Interviewer: What surface of the target does the binder cover?

Designer: Mostly beta strands and adjoining loops, plus the end of a helix, on a WYL domain-containing protein from Bacillales. Every structure and outcome here is a computed prediction, with no binding measurements behind it.

Interviewer: The target sequence is: MKPYELHNMIIDDDFDGEEYVTADFTHENQIYSITFRKADLEIINTWIFQGDGTSLPANLPDYIIESIREDVKMSI

The starting antibody Fv is: VH: EVQLVESGGGLVQPGGSLRLSCAASGFTLRLVDMNWVRQAPGKGLEWVGQIGNKANGSTTHYAESVKGRFTISRDDSKNSLYLQMNSLKTEDTAVYYCARLEITGKRPVYWGQGTTVTVSS VL: DIVMTQTPLSLSVTPGQPASISCKSSQSLDENSDVILLNWVLQKPGQSPQRLIYEVSNRDSGVPDRFSGSGSGTDFTLKISRVEAEDVGVYYCMQRESLYTFGQGTKLEIK

The two are predicted to dock like this:
């Protein structure tokens, strides 16, 4: 039983060919996004989405982040 | 280039079965939630069901009208989504779409062209 | 299941005139979140559906500014300030708060 629902993962790369994985999920009725570097799953950024279409930096408990990281690792 | 291509539609008698396929390209299917949506002739859109991404355990959800009769599955090796339809009724006659409907508007949505299922005796 | 009810079901509009479509949900869509997962979808003749407005009032990419969405709670509205010929099709509201449900659709025609 996880305290979040993961909805999708997007794999993309930058102009230097390094790949990233962005996971969108809901937690406590809010929509979040975490971007990881694909090679080592280091966090690049976290966002919380707003009703006006903007995003703000998010602050998430470590246990949520680590659970998301493991889900990403096992799915990619 | 994201593409979704449905196939497997046809004519079937009431009580029969049919399996629809949706071939995905341009993304890895196991990483996203996928939906089936149908549209009966001359009628509106009706959500049929969803299969969750692999990280969510590929959990399925169904509209009450099809629960127990339809099963959604995914084959990761073929990057394909399936809809198994059993105990078909005339009211299941529709165009069936597979769709990638993201939770947030920050992501694009994608629909296939649809495949037609006709249930008649 | 959240039921979405649209009015009117059919609309015939002279080009250049405004149009308004109402959508009511059977339960409030904003009880738990800053983001209300209510979208508007357009299906033009012979085409697959396309997203028009997301999260009540945000226009999707490429959608003209003559389209606007508003609402909260159980009552939502799509407005077209000046209807043009390319606007013909069927408009659906759709909720994403609890799985998915669509309204019945509103067919827009040019008079």
């Amino acid at each position: 039983m996880k305290p979040y629902e993961l909805h999708n993962m997007i794999i993309d790369d930058d102009f230097d060919g390094e790949e990233y994985v962005t996971a969108d999920f809901t937690h406590e009725n809010q929509i979040y996004s975490i971007t990881f570097r694909k090679a080592d799953l280091e966090i690049i950024n976290t966002w919380i989405f707003q009703g006006d279409g903007t995003s703000l930096p998010a602050n998430l408990p470590d246990y949520i982040i680590e659970s998301i990281r493991e889900d990403v690792k096992m799915s990619i | 280039e994201v593409q979704l291509v449905e196939s497997g539609g046809g004519l079937v008698q009431p009580g029969g079965s049919l399996r629809l396929s949706c071939a995905a390209s341009g993304f890895t299917l196991r990483l996203v939630d996928m939906n089936w949506v149908r549209q009966a002739p001359g009628k509106g859109l009706e959500w049929v069901g969803q299969i969750g991404n692999k990280a969510n355990g590929s959990t399925t959800h169904y509209a009450e009208s099809v629960k127990g009769r339809f099963t959604i599955s995914r084959d990761d090796s073929k990057n394909s989504l399936y809809l198994q339809m059993n105990s078909l009724k005339t009211e299941d006659t529709a165009v069936y779409y597979c769709a990638r409907l993201e939770i947030t508007g920050k992501r694009p949505v994608y629909w296939g062209q649809g495949t037609t299922v006709t249930v008649s005796s | 299941d959240i039921v979405m009810t649209q009015t009117p079901l059919s609309l015939s509009v002279t080009p250049g005139q405004p149009a308004s479509i109402s959508c009511k949900s059977s339960q409030s869509l904003d009880e738990n979140s800053d983001v209300i997962l209510l979208n508007w979808v357009l299906q033009k003749p012979g085409q697959s559906p396309q997203r028009l407005i997301y999260e009540v009032s945000n226009r999707d990419s490429g959608v003209p500014d003559r389209f606007s969405g508003s609402g909260s709670g159980t009552d939502f509205t799509l407005k077209i300030s000046r209807v043009e010929a390319e606007d013909v099709g069927v408009y659906y509201c759709m909720q994403r708060e609890s799985l998915y449900t669509f309204g019945q659709g509103t067919k827009l025609e040019i008079k």

How do we refer to residues?

Designer: Numbering runs sequentially along each chain, without an antibody scheme. Binder residues carry VH or VL, and the rest are the target's. Each step modifies, and is compared with, the incumbent, the best design so far.

Interviewer: After VH N56I, is the binder predicted to attach better?

Designer: No, far less well. VH Asn56, in CDR-H2, rests against Leu6 and hydrogen-bonds to its backbone. With isoleucine, no reliable binding arrangement emerges. A bulky or branched side chain may not suit this spot, though there are no new contacts to confirm that.

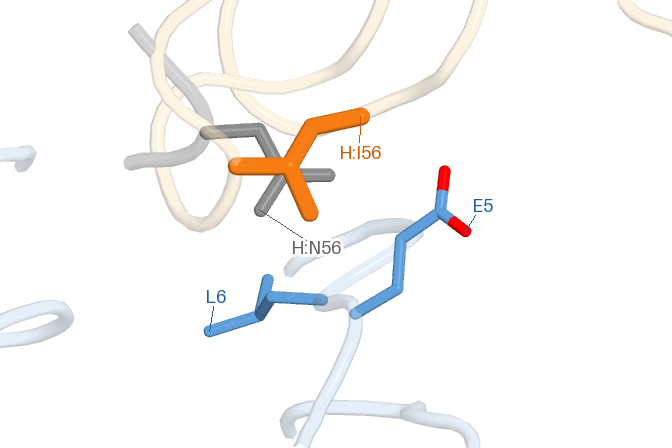
VH N56I is shown beside Glu5 and Leu6, with the old side chain gray, the new one orange and target residues blue. Dashes in these pictures mark polar contacts in a single prediction; the description keeps to bonds found in a majority of the models.

Interviewer: If VL D34Y were built, would you expect it to beat the incumbent?

Designer: Most likely, yes. VL Asp34, in CDR-L1, only grazes Gln30 and Gly51. Tyrosine lies against Gln30, Ile48 and Gln50, while its backbone hydrogen-bonds to Gln30 and Gly51. Nearby, VL Asn32 gains a bond to Gln30 and VL Val35 reaches Phe49. The ring probably fills space that aspartate leaves open, settling the loop. This becomes the incumbent.

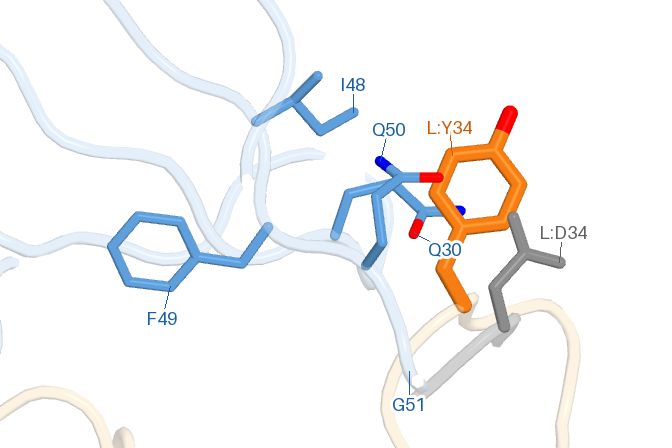
VL D34Y is shown with target Gln30, Ile48, Gln50 and Gly51.

Interviewer: Up, down or flat: how does VH L31I + VH R107K affect predicted binding?

Designer: Sharply down. VH Leu31 pairs backbones with Met9 and nestles among Met9, Ile11 and Ser75. VH Arg107 touches Ile10 and forms a salt bridge with Asp24. Both mutations preserve chemical character but change shape, and the variant cannot be placed with confidence. Either could be responsible.

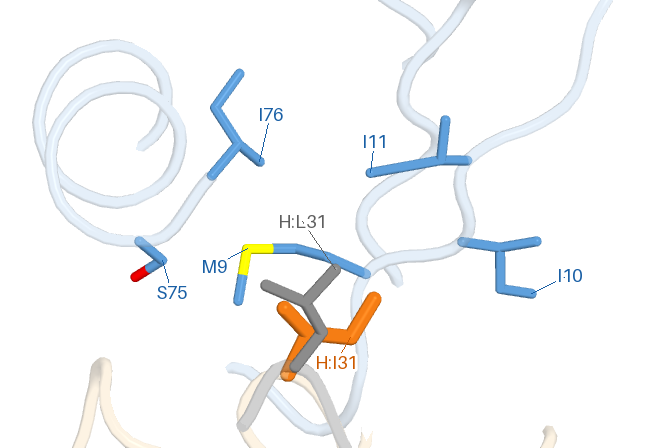
VH L31I is shown with target Met9, Ile11 and Ser75.

Interviewer: Does VH L31N alone make the modelled binder attach better?

Designer: No, much less well. The binder sits differently, with asparagine against Asp12 instead of leucine's three partners. A polar amide is presumably a poor match for the greasy side chains of Met9 and Ile11.

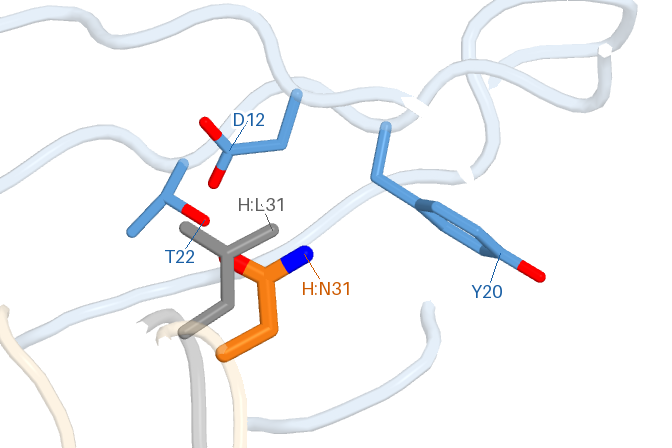
VH L31N is shown with target Asp12, Tyr20 and Thr22.

Interviewer: Would VL S33Q + VL N58Y be expected to outdo the incumbent?

Designer: Probably not; it would fall short. VL Ser33 hydrogen-bonds to the Asn29 backbone, whereas glutamine merely leans on that residue. Tyrosine keeps VL Asn58's bond to Gly51, adds one to Asp52 and touches both, but VL Val35 loses Gln50. The additions apparently fail to repay the disturbance in CDR-L1.

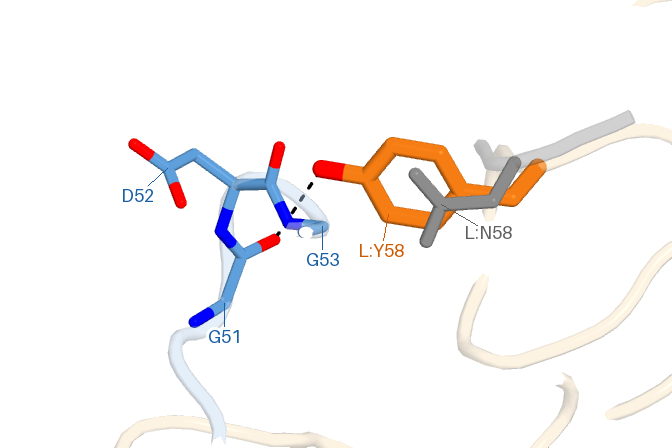
VL N58Y is shown with target Gly51, Asp52 and Gly53.

Interviewer: Which way does computed binding go with VH L31T + VH N56Y?

Designer: Far down. The binder adopts another orientation: VH position 31 trades the Met9 patch for Asp12, and VH position 56 leaves Leu6 for Phe49. Threonine may be too short, or tyrosine too large, to preserve the original fit.

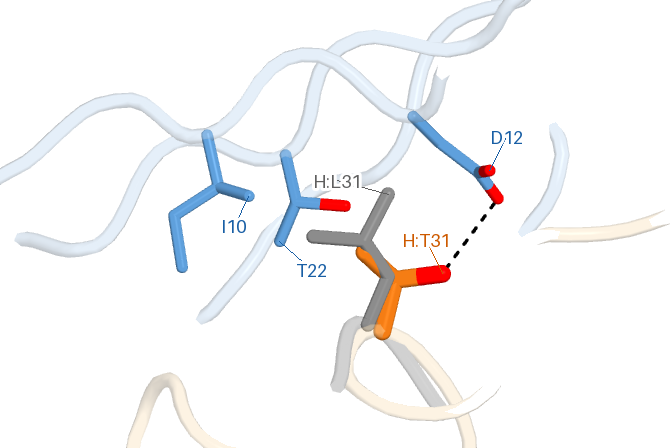
VH L31T is shown with target Ile10, Asp12 and Thr22.

Interviewer: Is attachment predicted to improve after VH K106S + VL Y34R?

Designer: No, it is far worse. VH Lys106 lies on Phe49 and bonds to the Gly53 backbone, while VL Tyr34 spans Gln30, Ile48 and Gln50. The variant has no dependable placement. Flexible, charged arginine may replace the ring poorly, but this pair cannot separate the two effects.

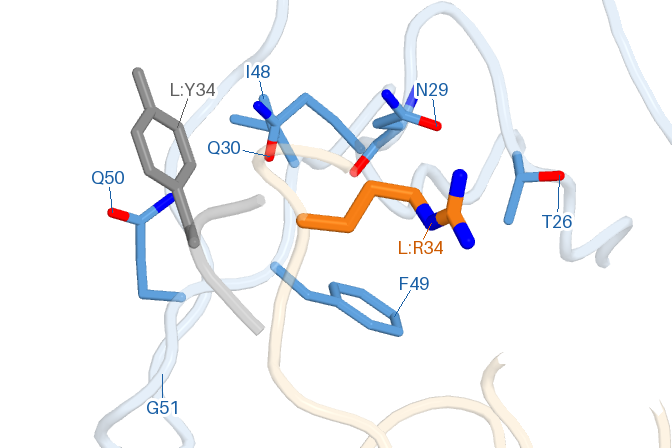
VL Y34R is shown with target Gln30, Ile48, Gln50 and Gly51.

Interviewer: Suppose VL Y34K were made. Should we expect it to beat the incumbent?

Designer: Probably not; it would fall far short. Lysine retains the backbone pairing with Gly51 but loses tyrosine's packing, and the bonds to Gln30 from this position and VL Asn32 disappear. Since this mutation stands alone, it suggests that backbone pairing is not enough without a side chain that covers the patch.

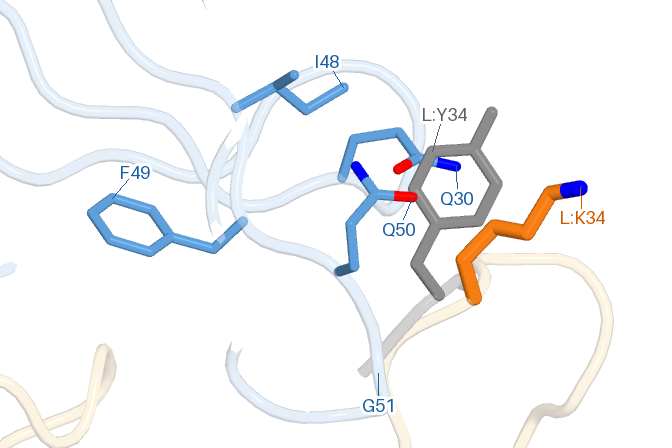
VL Y34K is shown with target Gln30, Ile48, Gln50 and Gly51.

Interviewer: Up, down or flat for VH N53T + VH N56T?

Designer: Steeply down, in the prediction. VH Asn53 bonds to the backbone of Leu6 and His7, and VH Asn56 to that of Leu6. With both threonines, no convincing complex forms. Threonine branches close to the main chain and has less reach, so it may fit poorly along this strand at either position.

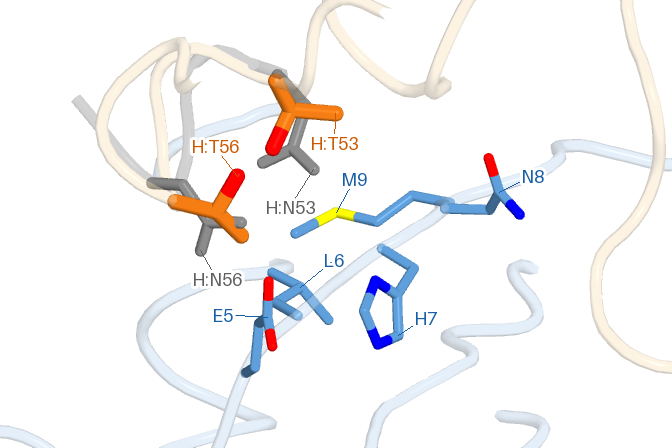
VH N53T + VH N56T is shown with target Leu6, His7 and Asn8.

Interviewer: With VH N56S + VH E102L, does the modelled binder attach better?

Designer: Yes, it does. VH Glu102, in CDR-H3, hydrogen-bonds to Asn8 but sits near the similarly negative Asp24. Leucine gives up that bond, removes the charge and contacts Asn8 and Ile10. Serine only brushes Leu6, losing asparagine's bond, while VH Ala55 settles against Leu6 and VH Arg107 loses Ile10. Less repulsion and a nonpolar partner for Ile10 plausibly help, though neither mutation is isolated. Both carry forward.

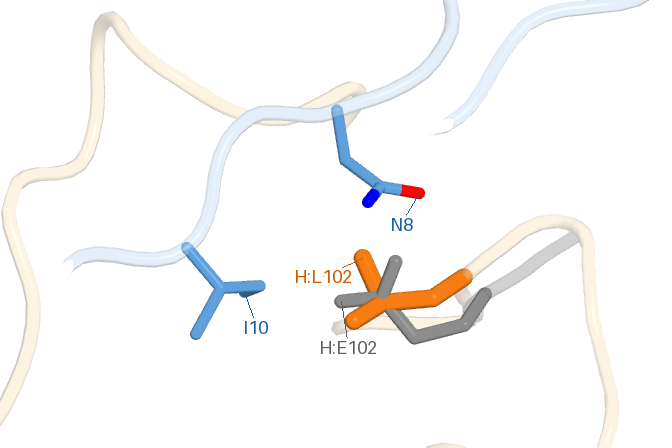
VH E102L is shown with target Asn8 and Ile10.

Interviewer: Would you expect VH T104V + VH K106T to surpass that incumbent?

Designer: Most likely, yes. Valine swaps VH Thr104's hydroxyl for a methyl, keeping Phe49 and adding contact with Asp24. Threonine largely gives up VH Lys106's hold on Phe49 and Gly53. VH Arg107 regains Ile10, and VH Ala55 leaves Leu6. A more hydrophobic neighbour may suit Phe49, but the gain belongs to the pair, and both are kept.

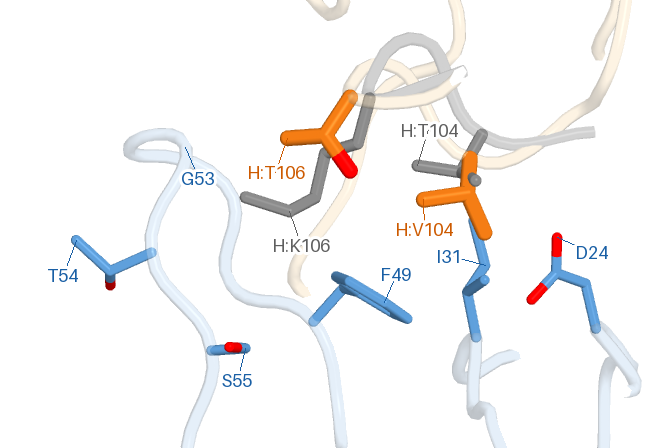
VH T104V + VH K106T is shown with target Asp24, Phe49 and Gly53.

Interviewer: Does predicted binding rise, fall or hold with VH L102G + VL Y34D?

Designer: It falls a long way. Glycine loses VH Leu102's contact with Ile10 and scarcely reaches Asn8. Aspartate, back in place of VL Tyr34, only skims Gln30 and Gly51, and neighbouring contacts with Gln30 and Phe49 go too. VH Arg107 gains a bond to target Ser33 and VL Leu37 meets Ile31, apparently too little to offset two uncovered patches.

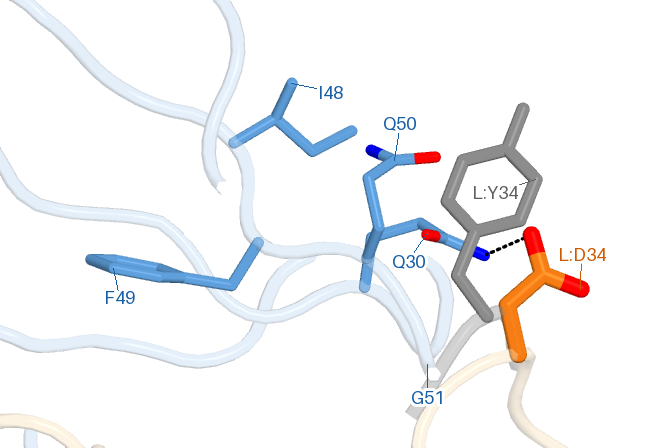
VL Y34D is shown with target Gln30, Ile48, Gln50 and Gly51.

Interviewer: After VH L31T + VL Y34S, is computed attachment any better?

Designer: No, it is much weaker. Small polar residues replace the leucine on Met9 and Ile11 and the tyrosine on Gln30, Ile48 and Gln50. Lost packing is a reasonable guess, but the binder's position is too uncertain to read new contacts.

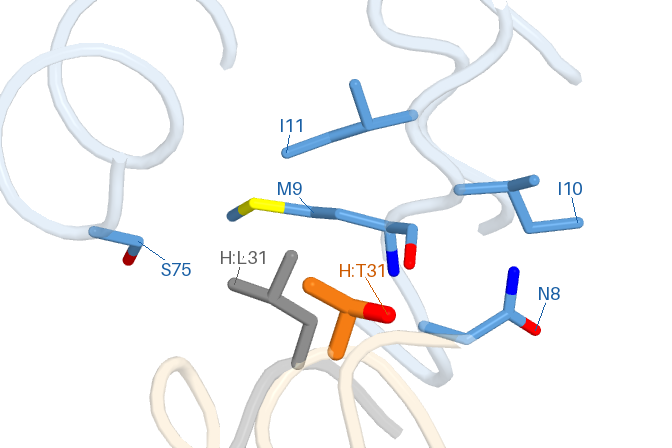
VH L31T is shown with target Met9, Ile11 and Ser75.

Interviewer: If built, would VH D33S + VL V35Y be expected to beat the incumbent?

Designer: Probably not; it would trail. VH Asp33 touches His7 and pairs with its backbone, while serine hardly meets it. VL Val35 sits against Ile31, Phe49 and Gln50; tyrosine contacts Gln30 and Ile31 instead, and CDR-L1 loses its hydrogen bonds to Asn29 and Gln30. The larger ring may displace that loop.

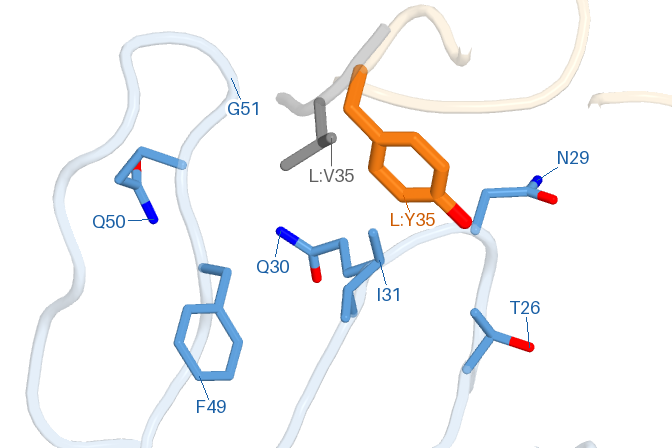
VL V35Y is shown with target Asn29, Gln30, Ile31 and Phe49.

Interviewer: Up, down or flat: what is predicted for VH D33S + VH L102G?

Designer: Down, by a lot. Serine keeps the backbone pairing with His7 here but loses the packing, and glycine again gives up leucine's fit against Asn8 and Ile10. VH Asn53 also loses its Leu6 bond, and VL Val35 loses Phe49. Both glycine variants fare badly, suggesting this side chain matters, although each includes another mutation.

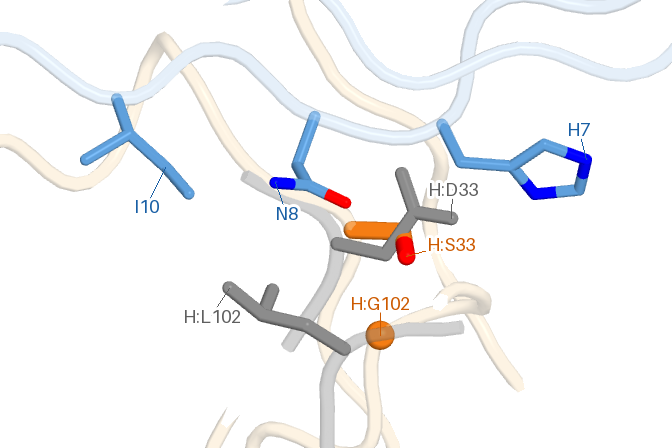
VH D33S + VH L102G is shown with target His7, Asn8 and Ile10.

Interviewer: Does VH V104L + VL N58F improve modelled attachment?

Designer: No, it is about as before, so the incumbent stays. Leucine keeps valine's contacts with Asp24 and Phe49 and adds Ile31. Phenylalanine exchanges VL Asn58's bonds to the Gly51 and Gly53 backbones for packing against Asp52 and Gly53. VH Ala55 and VL Leu37 also gain contacts. Extra packing and lost hydrogen bonds may roughly cancel.

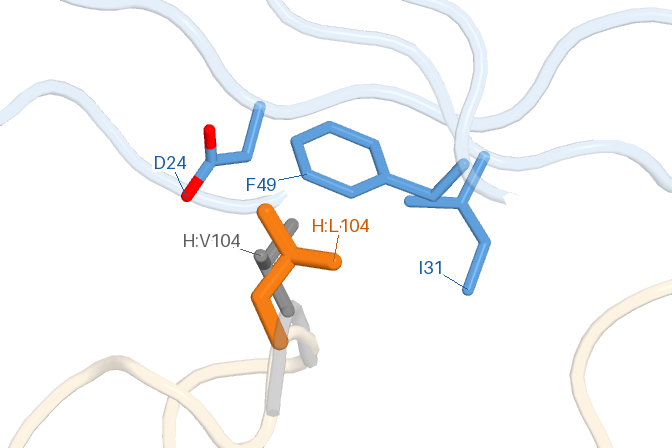
VH V104L is shown with target Asp24, Ile31 and Phe49.

Interviewer: Would you expect VH L31I + VL Y34L to bind better than the incumbent?

Designer: Probably not; it would lag far behind. The binder shifts, and isoleucine meets Thr35 and Asn45 instead of the Met9 patch. Leucine keeps no stable contact in place of VL Tyr34's, and VL Asn58 loses its bonds to Gly51 and Gly53. Hydrophobicity alone seems insufficient at one or both positions.

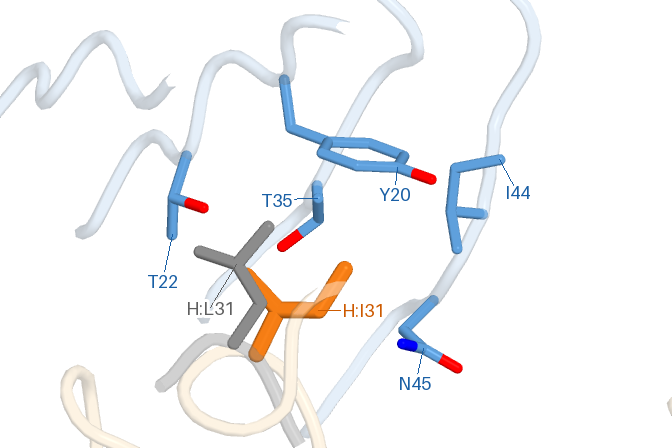
VH L31I is shown with target Thr35, Ile44 and Asn45.

Interviewer: Which design comes out best overall?

Designer: The one carrying VH N56S + VH E102L + VH T104V + VH K106T + VL D34Y. It is predicted to bind far better than the start, with a confidently modelled interface. Its sequence is: VH: EVQLVESGGGLVQPGGSLRLSCAASGFTLRLVDMNWVRQAPGKGLEWVGQIGNKASGSTTHYAESVKGRFTISRDDSKNSLYLQMNSLKTEDTAVYYCARLLIVGTRPVYWGQGTTVTVSS VL: DIVMTQTPLSLSVTPGQPASISCKSSQSLDENSYVILLNWVLQKPGQSPQRLIYEVSNRDSGVPDRFSGSGSGTDFTLKISRVEAEDVGVYYCMQRESLYTFGQGTKLEIK

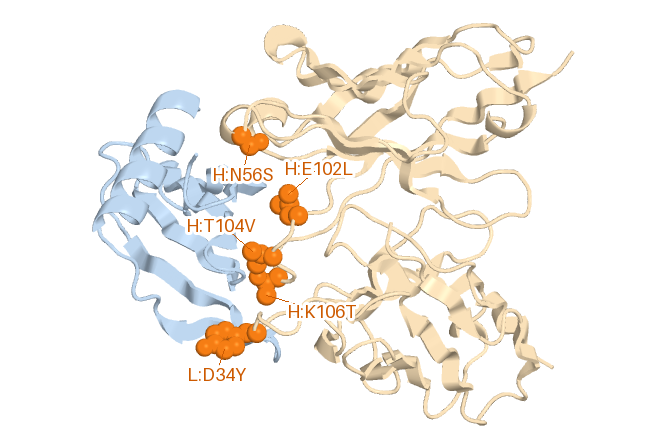
The whole final complex is shown with the target pale blue, the binder pale orange and side chains that differ from the start as orange spheres.

Interviewer: So what does this target want from a binder?

Designer: The predictions favor two anchors, each supported by single mutations: leucine at VH 31 against Met9 and Ile11, and tyrosine at VL 34 across Gln30, Ile48 and Gln50. On evidence from paired mutations, they also favor nonpolar side chains in CDR-H3, with leucine at VH 102 by Ile10 and valine, or perhaps leucine, at VH 104 by Phe49. Small serine at VH 56 and threonine at VH 106 are accommodated.

The best design also retains compact VL Val35, the salt bridge from VH Arg107 to Asp24, and hydrogen bonds to the target's backbone from VH Asp33, VH Asn53, VL Ser33 and VL Asn58.

The predictions argue against replacing either anchor or putting a bulky or branched residue at VH 56. More tentatively, they disfavor negative charge or glycine at VH 102, and added bulk that costs CDR-L1 its hydrogen bonds.